# Minibinder design against a DnaJ-class chaperone

The target was a DnaJ-class molecular chaperone from Thermodesulfobacteriota, possibly a single domain of it.

Target sequence: MSKFDTINRARKTLGLPECASMGHIKANYRELLYRWHPDRCPQDPQKAAEMTRQITEAYKTLMDYCNNYKYCFSEQTVKRHRSPGELWMERFGDDPVWGKKDKNS

Starting binder: SRERRRLERRLRRAQREGTRARRQFASLARVMARLGPEPLRQFQESARDIVGDLDYEIIELEHQISLQ

This is the structural model for those sequences.
């Protein structure tokens, strides 16, 4: 229904934490494709196909979200990510900076 | 060098993963076709995405090895 509900359901379908890298999304999708491969579900190949369809739909949902994400390349935003240890201790770098334009150079 | 050999092991692993993924996705595509053309198309798009990432990793590793 809502965009959040759609994305959140897709995240859960792929077994992902609330924050995940692109690599994590793809790794979990590959794992689920392996798990539902017909060689591992020989008794019910139609179930394997339906599960593959569902995880593929979830994967597409998350990839569409990621591919349309608006990155901020401002000097201020980029400089905040220079210390991974500091960032880990205080916060994460996934906060959108769509309104910040306080550089003048 | 130790770094070159490390990269070469990663390259061989990525190549094996790419080969397995292509085989696995080909058999999955046959199964998905039984659900209809749209599920097959969606799966094939996603499969190409995954294979493309593996191919890109191989190219990047080959480049890194060439710099050693």
């Amino acid at each position: 229904m809502s965009k959040f509900d759609t994305i959140n359901r897709a995240r859960k379908t792929l077994g992902l934490p609330e924050c995940a890298s692109m690599g994590h999304i793809k790794a979990n999708y590959r794992e689920l494709l392996y798990r539902w491969h017909p060689d591992r579900c020989p008794q019910d190949p139609q179930k394997a196909a339906e599960m593959t369809r569902q995880i593929t739909e979830a994967y597409k949902t998350l990839m569409d979200y990621c591919n349309n994400y608006k990155y901020c390349f401002s000097e201020q935003t980029v400089k905040r990510h220079r210390s991974p240890g500091e960032l880990w201790m205080e916060r994460f770098g996934d906060d959108p900076v769509w309104g910040k334009k306080d550089k003048n150079s | 060098s130790r770094e070159r050999r490390r990269l070469e092991r990663r390259l061989r692993r990525a190549q094996r993963e790419g080969t397995r993924a292509r085989r696995q996705f080909a058999s999955l595509a046959r199964v998905m076709a039984r659900l209809g053309p749209e599920p097959l198309r969606q799966f094939q798009e996603s499969a190409r995405d995954i294979v493309g990432d593996l191919d890109y990793e191989i190219i990047e590793l080959e480049h890194q090895i060439s710099l050693q």

All structures were modelled, and all binding effects were predicted from them rather than measured.

## 1. G18A

Taken alone, G18A was predicted to bind about as tightly as the template (the best design so far, here the starting binder). Position 18, in the binder's first helix, made no lasting contact with the target as either glycine or alanine. Alanine generally suits a helix better, but that brought no evident gain, and Gly18 stayed.

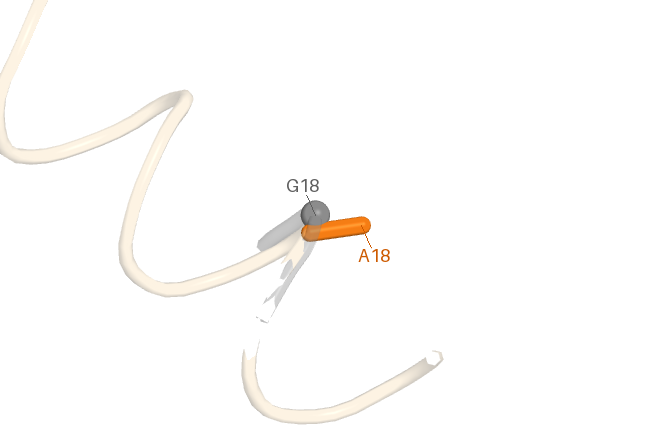
G18A, with no target residue near enough to draw; close-ups show the old side chain in gray, the new one in orange and target residues in blue. These views use one predicted model apiece and draw its polar contacts as dashes; the description keeps to bonds found in a majority of the models.

## 2. F43L

F43L probably improved binding, according to the prediction. In the binder's second helix, Phe43 had rested against target Leu33 and Thr52, whereas leucine met target Thr56. Binder Leu28 now reached target Thr52 and binder Ser46 hydrogen-bonded to target Tyr29, while binder Leu54 eased away from target Arg30. The smaller hydrophobic side chain may have let its neighbours settle more closely. This variant became the template.

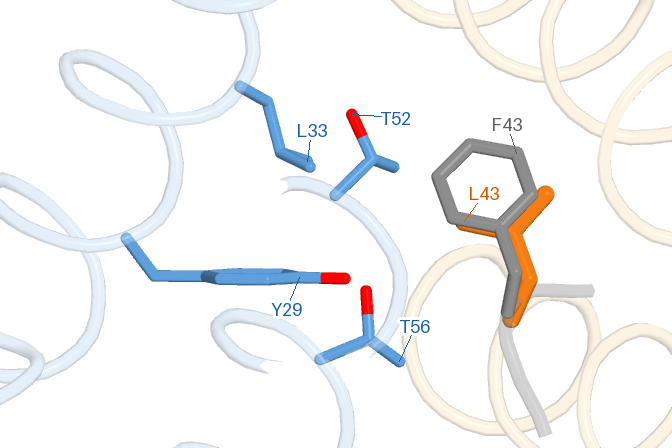
F43L with target Tyr29, Leu33, Thr52 and Thr56.

## 3. E17K + Q42E

Given E17K + Q42E, binding was expected to be greatly diminished. Binder Glu17 had formed a salt bridge with target Arg30, and binder Gln42 had lain against target Lys60. The variant could not be placed reliably, so its contacts were unknown. Putting a positive charge opposite arginine was a plausible cause, though the edits were not separated. Neither was kept.

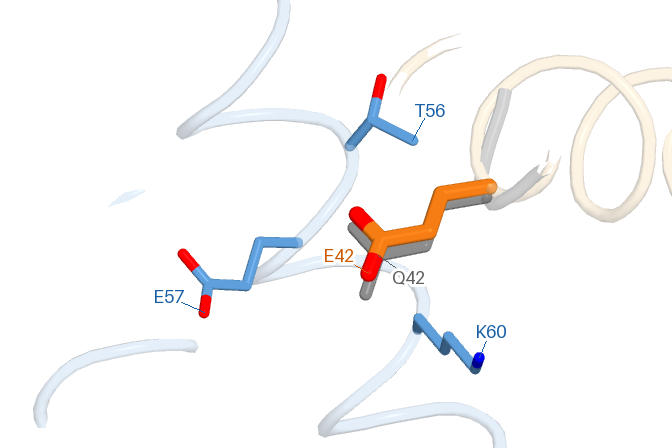
Q42E with target Thr56, Glu57 and Lys60.

## 4. Q24H + L35W

Introduced into this binder, Q24H + L35W was a large setback for predicted binding. Both sites lay in the first helix, with Gln24 touching target His37 and Leu35 touching target Arg53. No trustworthy complex emerged. Either ring might have fitted poorly where a more flexible side chain had been, and the template was retained.

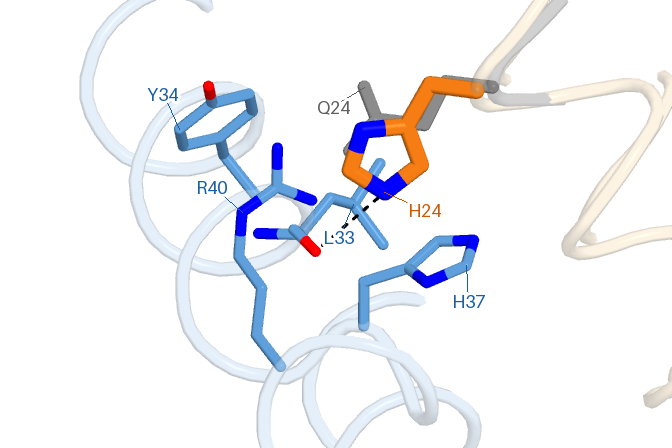
Q24H with target Leu33, Tyr34, His37 and Arg40.

## 5. L28M + L54M

Against the template, L28M + L54M was predicted to be much weaker. Binder Met28 kept leucine's contacts with target His37 and Thr52 and added Pro38. Binder Met54 leaned on target Arg30, which leucine had only grazed. These added contacts did not explain the loss, although methionine's flexibility can make it costlier to hold in place. Both leucines stayed.

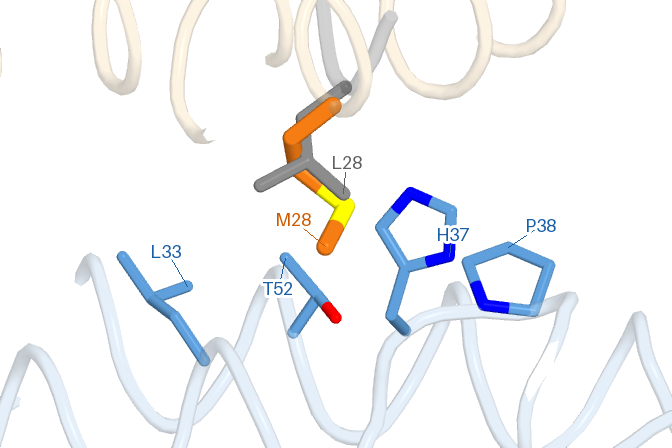
L28M with target Leu33, His37, Pro38 and Thr52.

## 6. E17R + L43F

The E17R + L43F variant showed sharply reduced binding in the prediction. Binder Arg17 put a positive charge beside target Arg30 in place of the salt bridge. Binder Phe43 moved from target Thr56 back to Leu33 and Thr52. The binder also lost Glu45's salt bridge to target Lys60 and Ser46's hydrogen bond to target Tyr29. Charge repulsion and the reversal of a helpful edit probably both contributed, and neither edit was kept.

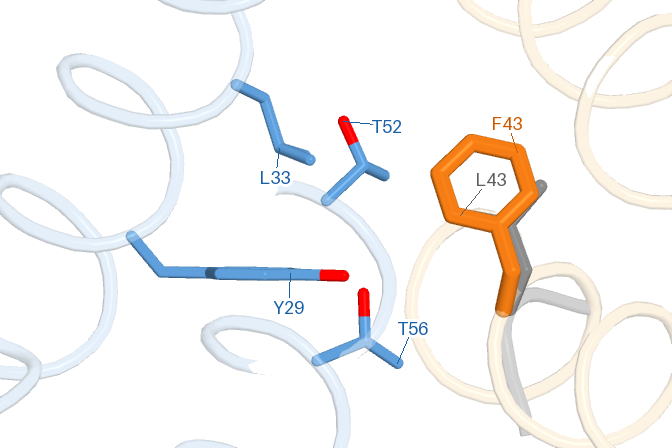
L43F with target Tyr29, Leu33, Thr52 and Thr56.

## 7. V31A + E45W

The V31A + E45W variant was predicted to bind far more tightly than the template. In the second helix, Trp45 traded glutamate's salt bridge with target Lys60 for contact with target Tyr59, Lys60 and Met63. An aromatic ring, a lysine's carbon chain and a methionine make a suitable bed for tryptophan. In the first helix, Ala31 still touched target Pro38 but gave up Ala49.

The binder also seemed to shift. Its Gln24 hydrogen-bonded to the side chain and backbone of target Arg30, its Phe25 reached target Tyr29, and its Leu35 and Pro39 left target Arg53. Neither edit could be credited alone, and both entered the template.

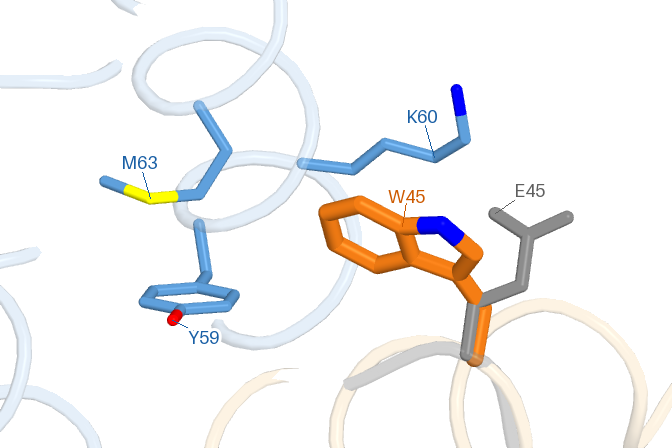
E45W with target Tyr59, Lys60 and Met63.

## 8. A31L + L54F

A31L + L54F probably impaired binding severely, by the model's account. Binder Leu31 touched target Ala49 as well as Pro38, and binder Phe54 pressed against target Arg30. Binder Leu35 and Pro39 returned to target Arg53, but Gln24 lost its hydrogen bonds to target Arg30 and Arg34 lost a salt bridge to target Asp39. The added bulk may have undone the shift seen in variant 7. The template was unchanged.

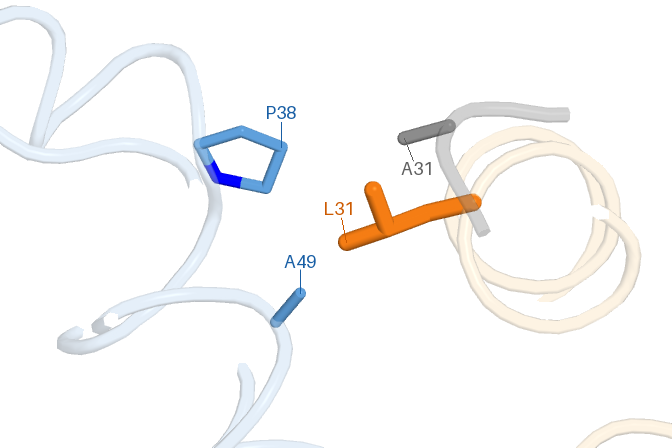
A31L with target Pro38 and Ala49, the old binder overlaid on the new pose.

## 9. Q42L + S46A

With Q42L + S46A, the model expected much poorer binding. Binder Leu42 extended from target Lys60 to Thr56 and Glu57, putting a nonpolar group among polar ones. Binder Ala46 stayed against target Tyr29 and Tyr59 but could not hydrogen-bond to Tyr29. Farther off, the binder lost links from Gln24 to target Arg30, Ala31 to target Pro38 and Arg34 to target Asp39. New contacts at binder positions 24, 35 and 39 apparently did not compensate, and the pair was dropped.

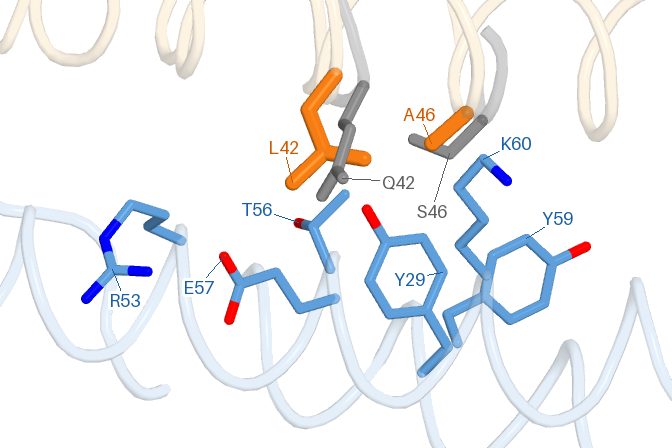
Q42L + S46A with target Tyr29, Arg53, Thr56, Glu57, Tyr59 and Lys60.

## 10. G18A + D49E

In this binder, G18A + D49E was a neutral change for predicted binding. Position 18 again stayed clear of the target. In the second helix, Glu49 preserved aspartate's salt bridge with target Lys26 and hydrogen bond to target Tyr59, though it no longer nestled against that tyrosine. The acidic group seemed to matter more than the length of its side chain. The template stood.

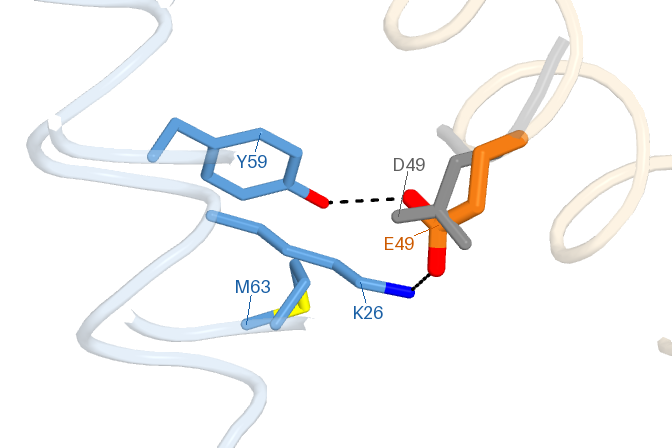
D49E with target Lys26, Tyr59 and Met63.

## 11. E17Q + M32F

Compared with the template, E17Q + M32F was computed to be far weaker. Binder Gln17 lacked the charge that had paired with target Arg30. Binder Met32 had fitted among target Ala49, Thr52 and Arg53, where a rigid ring might be harder to accommodate. The modelled placement was too uncertain to tell these explanations apart, and both edits were discarded.

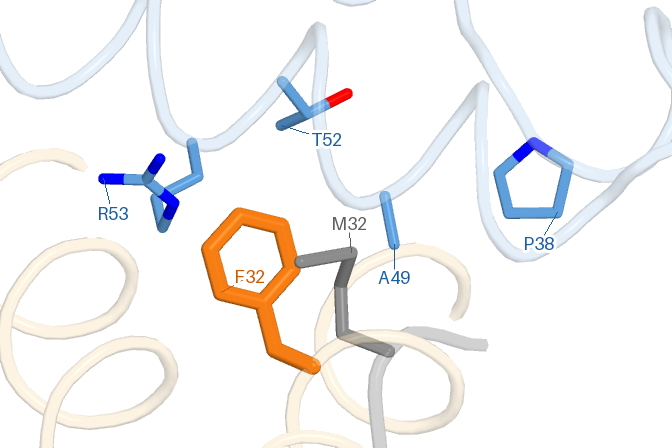
M32F with target Pro38, Ala49, Thr52 and Arg53.

## 12. S27L + R34W

The S27L + R34W variant showed a large drop in modelled binding. It removed two polar links from the first helix: Ser27's hydrogen bond to target His37 and Arg34's salt bridge to target Asp39. Neither hydrophobic replacement could supply the same interaction, which may be why no dependable binding position was found. The template was kept.

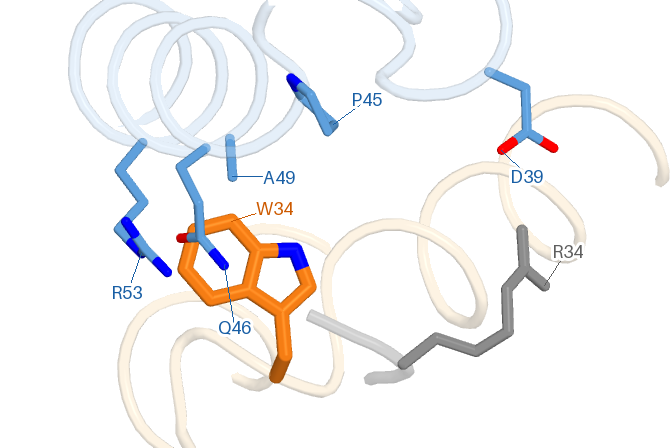
R34W with target Asp39, Pro45, Gln46, Ala49 and Arg53, the variant overlaid on the earlier design's pose.

## 13. L35Q + S46W

The L35Q + S46W variant was expected to bind far less tightly than the template. Binder Leu35 had covered target Pro38 and Pro45 while its backbone hydrogen-bonded to target Gln46. Binder Ser46 had sat close against target Tyr29 and Tyr59. The new complex was unreliable, but glutamine would cover the prolines less well, and tryptophan may have been too large beside the tyrosines. Neither edit was carried forward.

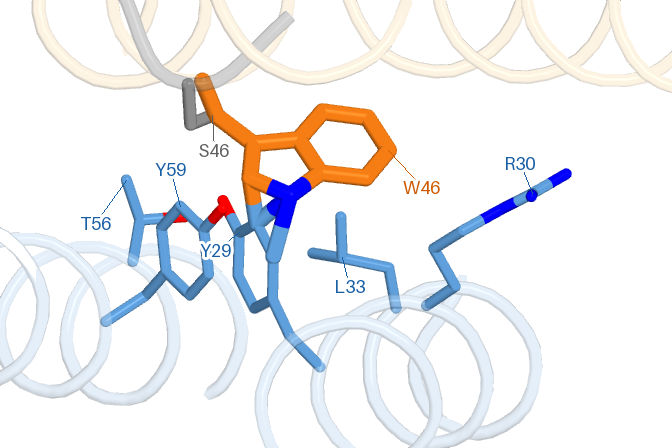
S46W with target Tyr29, Arg30, Leu33, Thr56 and Tyr59.

## 14. F25W + A31G

F25W + A31G probably weakened binding a great deal, the prediction indicated. Binder Phe25 had lain on target Tyr29 and Leu33, and binder Ala31 on target Pro38. The variant gave no convincing arrangement. The larger ring may have crowded its site, while glycine removed a contacting methyl group and could have loosened the helix. Both edits were set aside.

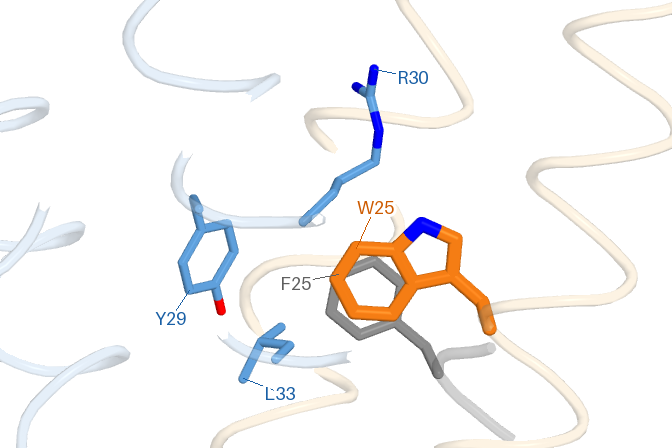
F25W with target Tyr29, Arg30 and Leu33.

## 15. I50F

Given I50F, predicted binding was strongly diminished. In the second helix, Ile50 had fitted among target Lys26, Tyr29, Arg30 and Tyr59. Phenylalanine kept Lys26 and Arg30 but lost both tyrosines. Binder Asp53 drew closer to target Lys26, and binder Met32 lost target Arg53. As a lone edit, this suggested that the site needed a compact, branched shape as well as hydrophobicity. Ile50 stayed.

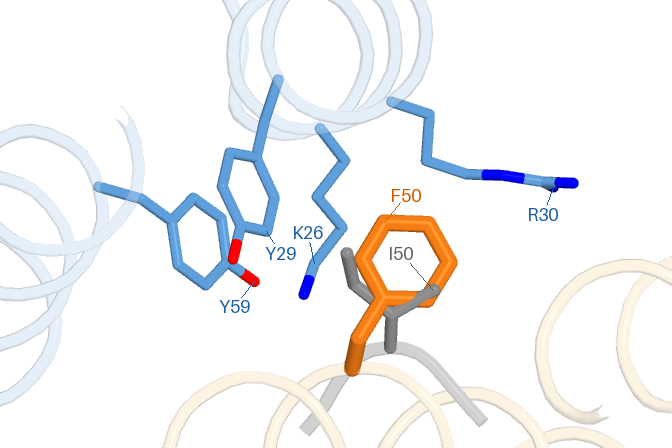
I50F with target Lys26, Tyr29, Arg30 and Tyr59.

## 16. R10E + S46A

Introduced together, R10E + S46A was an improvement for predicted binding. Binder position 10, in the first helix, had no persistent target contact before or after. Binder Ala46 gave up the hydrogen bond to target Tyr29 but remained against Tyr29 and Tyr59.

The contacts did not account for the gain. Alanine may have favored the helix, or Glu10 may have improved the charge balance with a target face rich in lysine and arginine. The result also made Q42L the likelier problem in variant 9, which shared S46A. Both R10E and S46A joined the template.

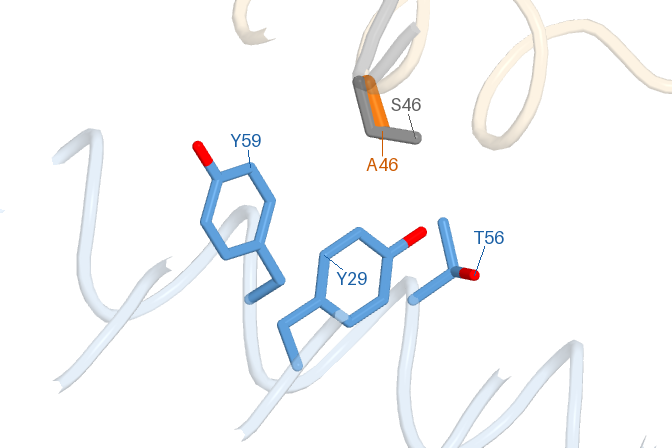
S46A with target Tyr29, Thr56 and Tyr59.

## 17. A31K + I50V

Relative to the template, A31K + I50V was predicted to be much weaker. A long, charged side chain replaced binder Ala31 beside target Pro38, and valine shortened the binder's reach toward target Tyr29, Arg30 and Tyr59. With no credible placement to inspect, crowding at the first site and a gap at the second both remained possible. Neither edit was adopted.

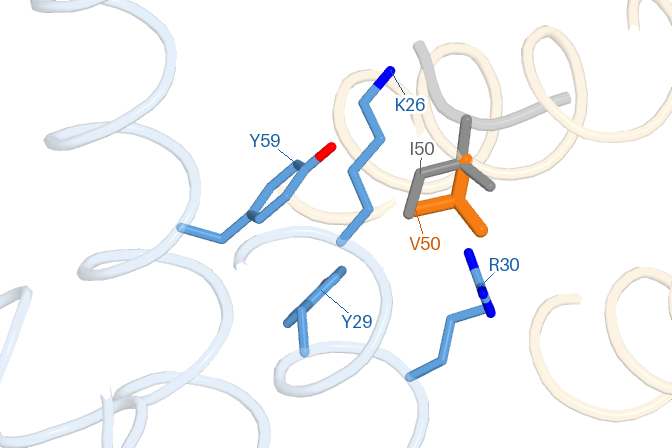
I50V with target Lys26, Tyr29, Arg30 and Tyr59.

## 18. A21T + L28M

The A21T + L28M variant showed greatly reduced binding in the model. In the first helix, Thr21 touched and hydrogen-bonded to target Arg30, which alanine had only brushed. Binder Met28 again added target Pro38, while keeping Leu33, His37 and Thr52. The contacts offered no explanation. L28M was shared with variant 5 and so came under suspicion, but it was never tested alone. The template remained.

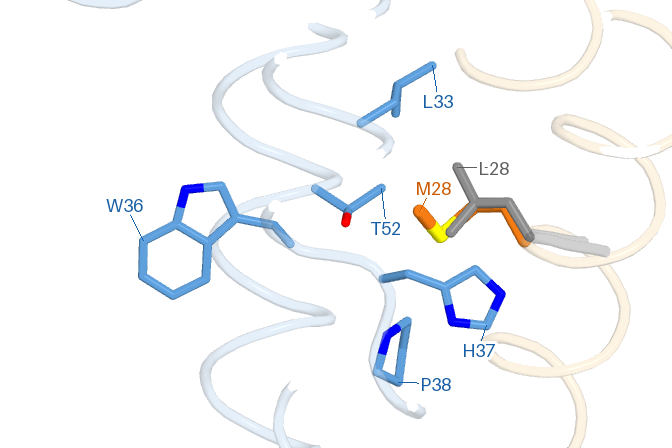
L28M with target Leu33, Trp36, His37, Pro38 and Thr52.

## 19. D53S

On its own, D53S was predicted to bind about as tightly as the template. In the second helix, Asp53 had formed a salt bridge with target Lys26, which serine scarcely reached. Binder Ile50 gained contact with target Lys26 and lost Arg30. The bridge may have been dispensable because binder Asp49 also paired with that lysine. Asp53 was retained.

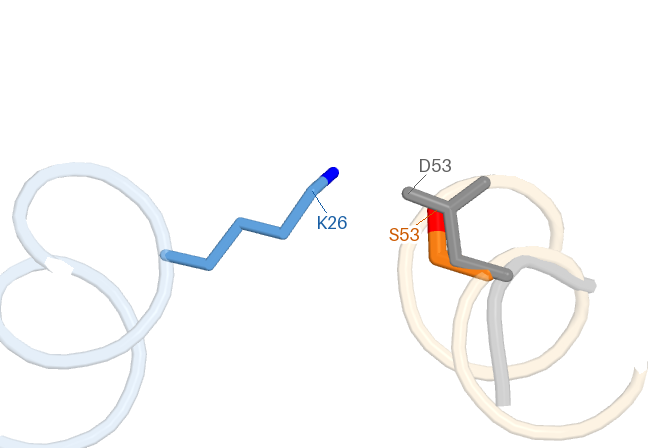
D53S with target Lys26.

## What the target wants from a binder

The best design was variant 16, carrying R10E + V31A + F43L + E45W + S46A. It was predicted to bind far better than the starting binder, with a confidently modelled interface.

Final binder: SRERRRLERELRRAQREGTRARRQFASLARAMARLGPEPLRQLQWAARDIVGDLDYEIIELEHQISLQ

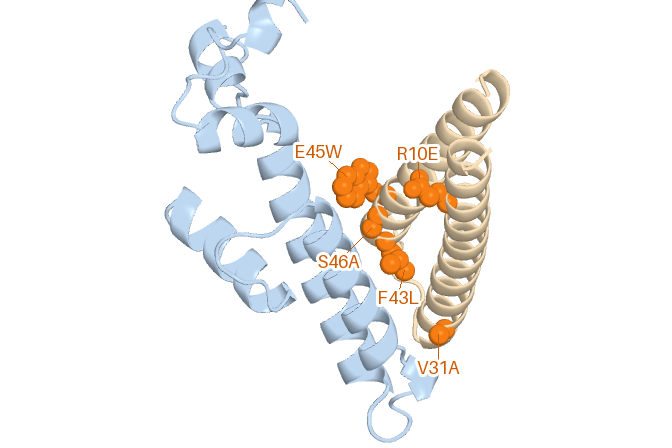
The whole final complex, with the target in pale blue, the binder in pale orange and side chains that differ from the start as orange spheres.

The predictions favored a closely fitted hydrophobic centre. On the binder's second helix, that meant tryptophan at 45 over target Tyr59, Lys60 and Met63, a small residue at 46 against target Tyr29 and Tyr59, and isoleucine at 50 beside the same tyrosines. Single edits supported leucine at 43 and isoleucine at 50 over phenylalanine. On the first helix, Phe25, Leu28, Met32 and Leu35 covered a strip from target Tyr29 and Leu33 to Pro38, Pro45 and Thr52. Alanine was the preferred residue at binder position 31, although the evidence on these first-helix contacts came from paired edits.

Around that centre, the predictions favored complementary charges and hydrogen bonds. Binder Glu17 and Gln24 engaged target Arg30, and every variant that replaced Glu17 fared much worse, though each carried a second edit. Binder Ser27 met target His37, binder Arg34 met target Asp39, and Glu38 in the binder's loop met target Arg53. Either acid served at binder position 49, opposite target Lys26, while the acid at 53 appeared optional.

The predictions argued against positive charge facing target Arg30, extra bulk at binder positions 31, 43 and 50, and probably leucine at 42 or methionine at 28. Added contacts were a poor guide by themselves, since several variants touched more of the target and were still predicted to bind much less well.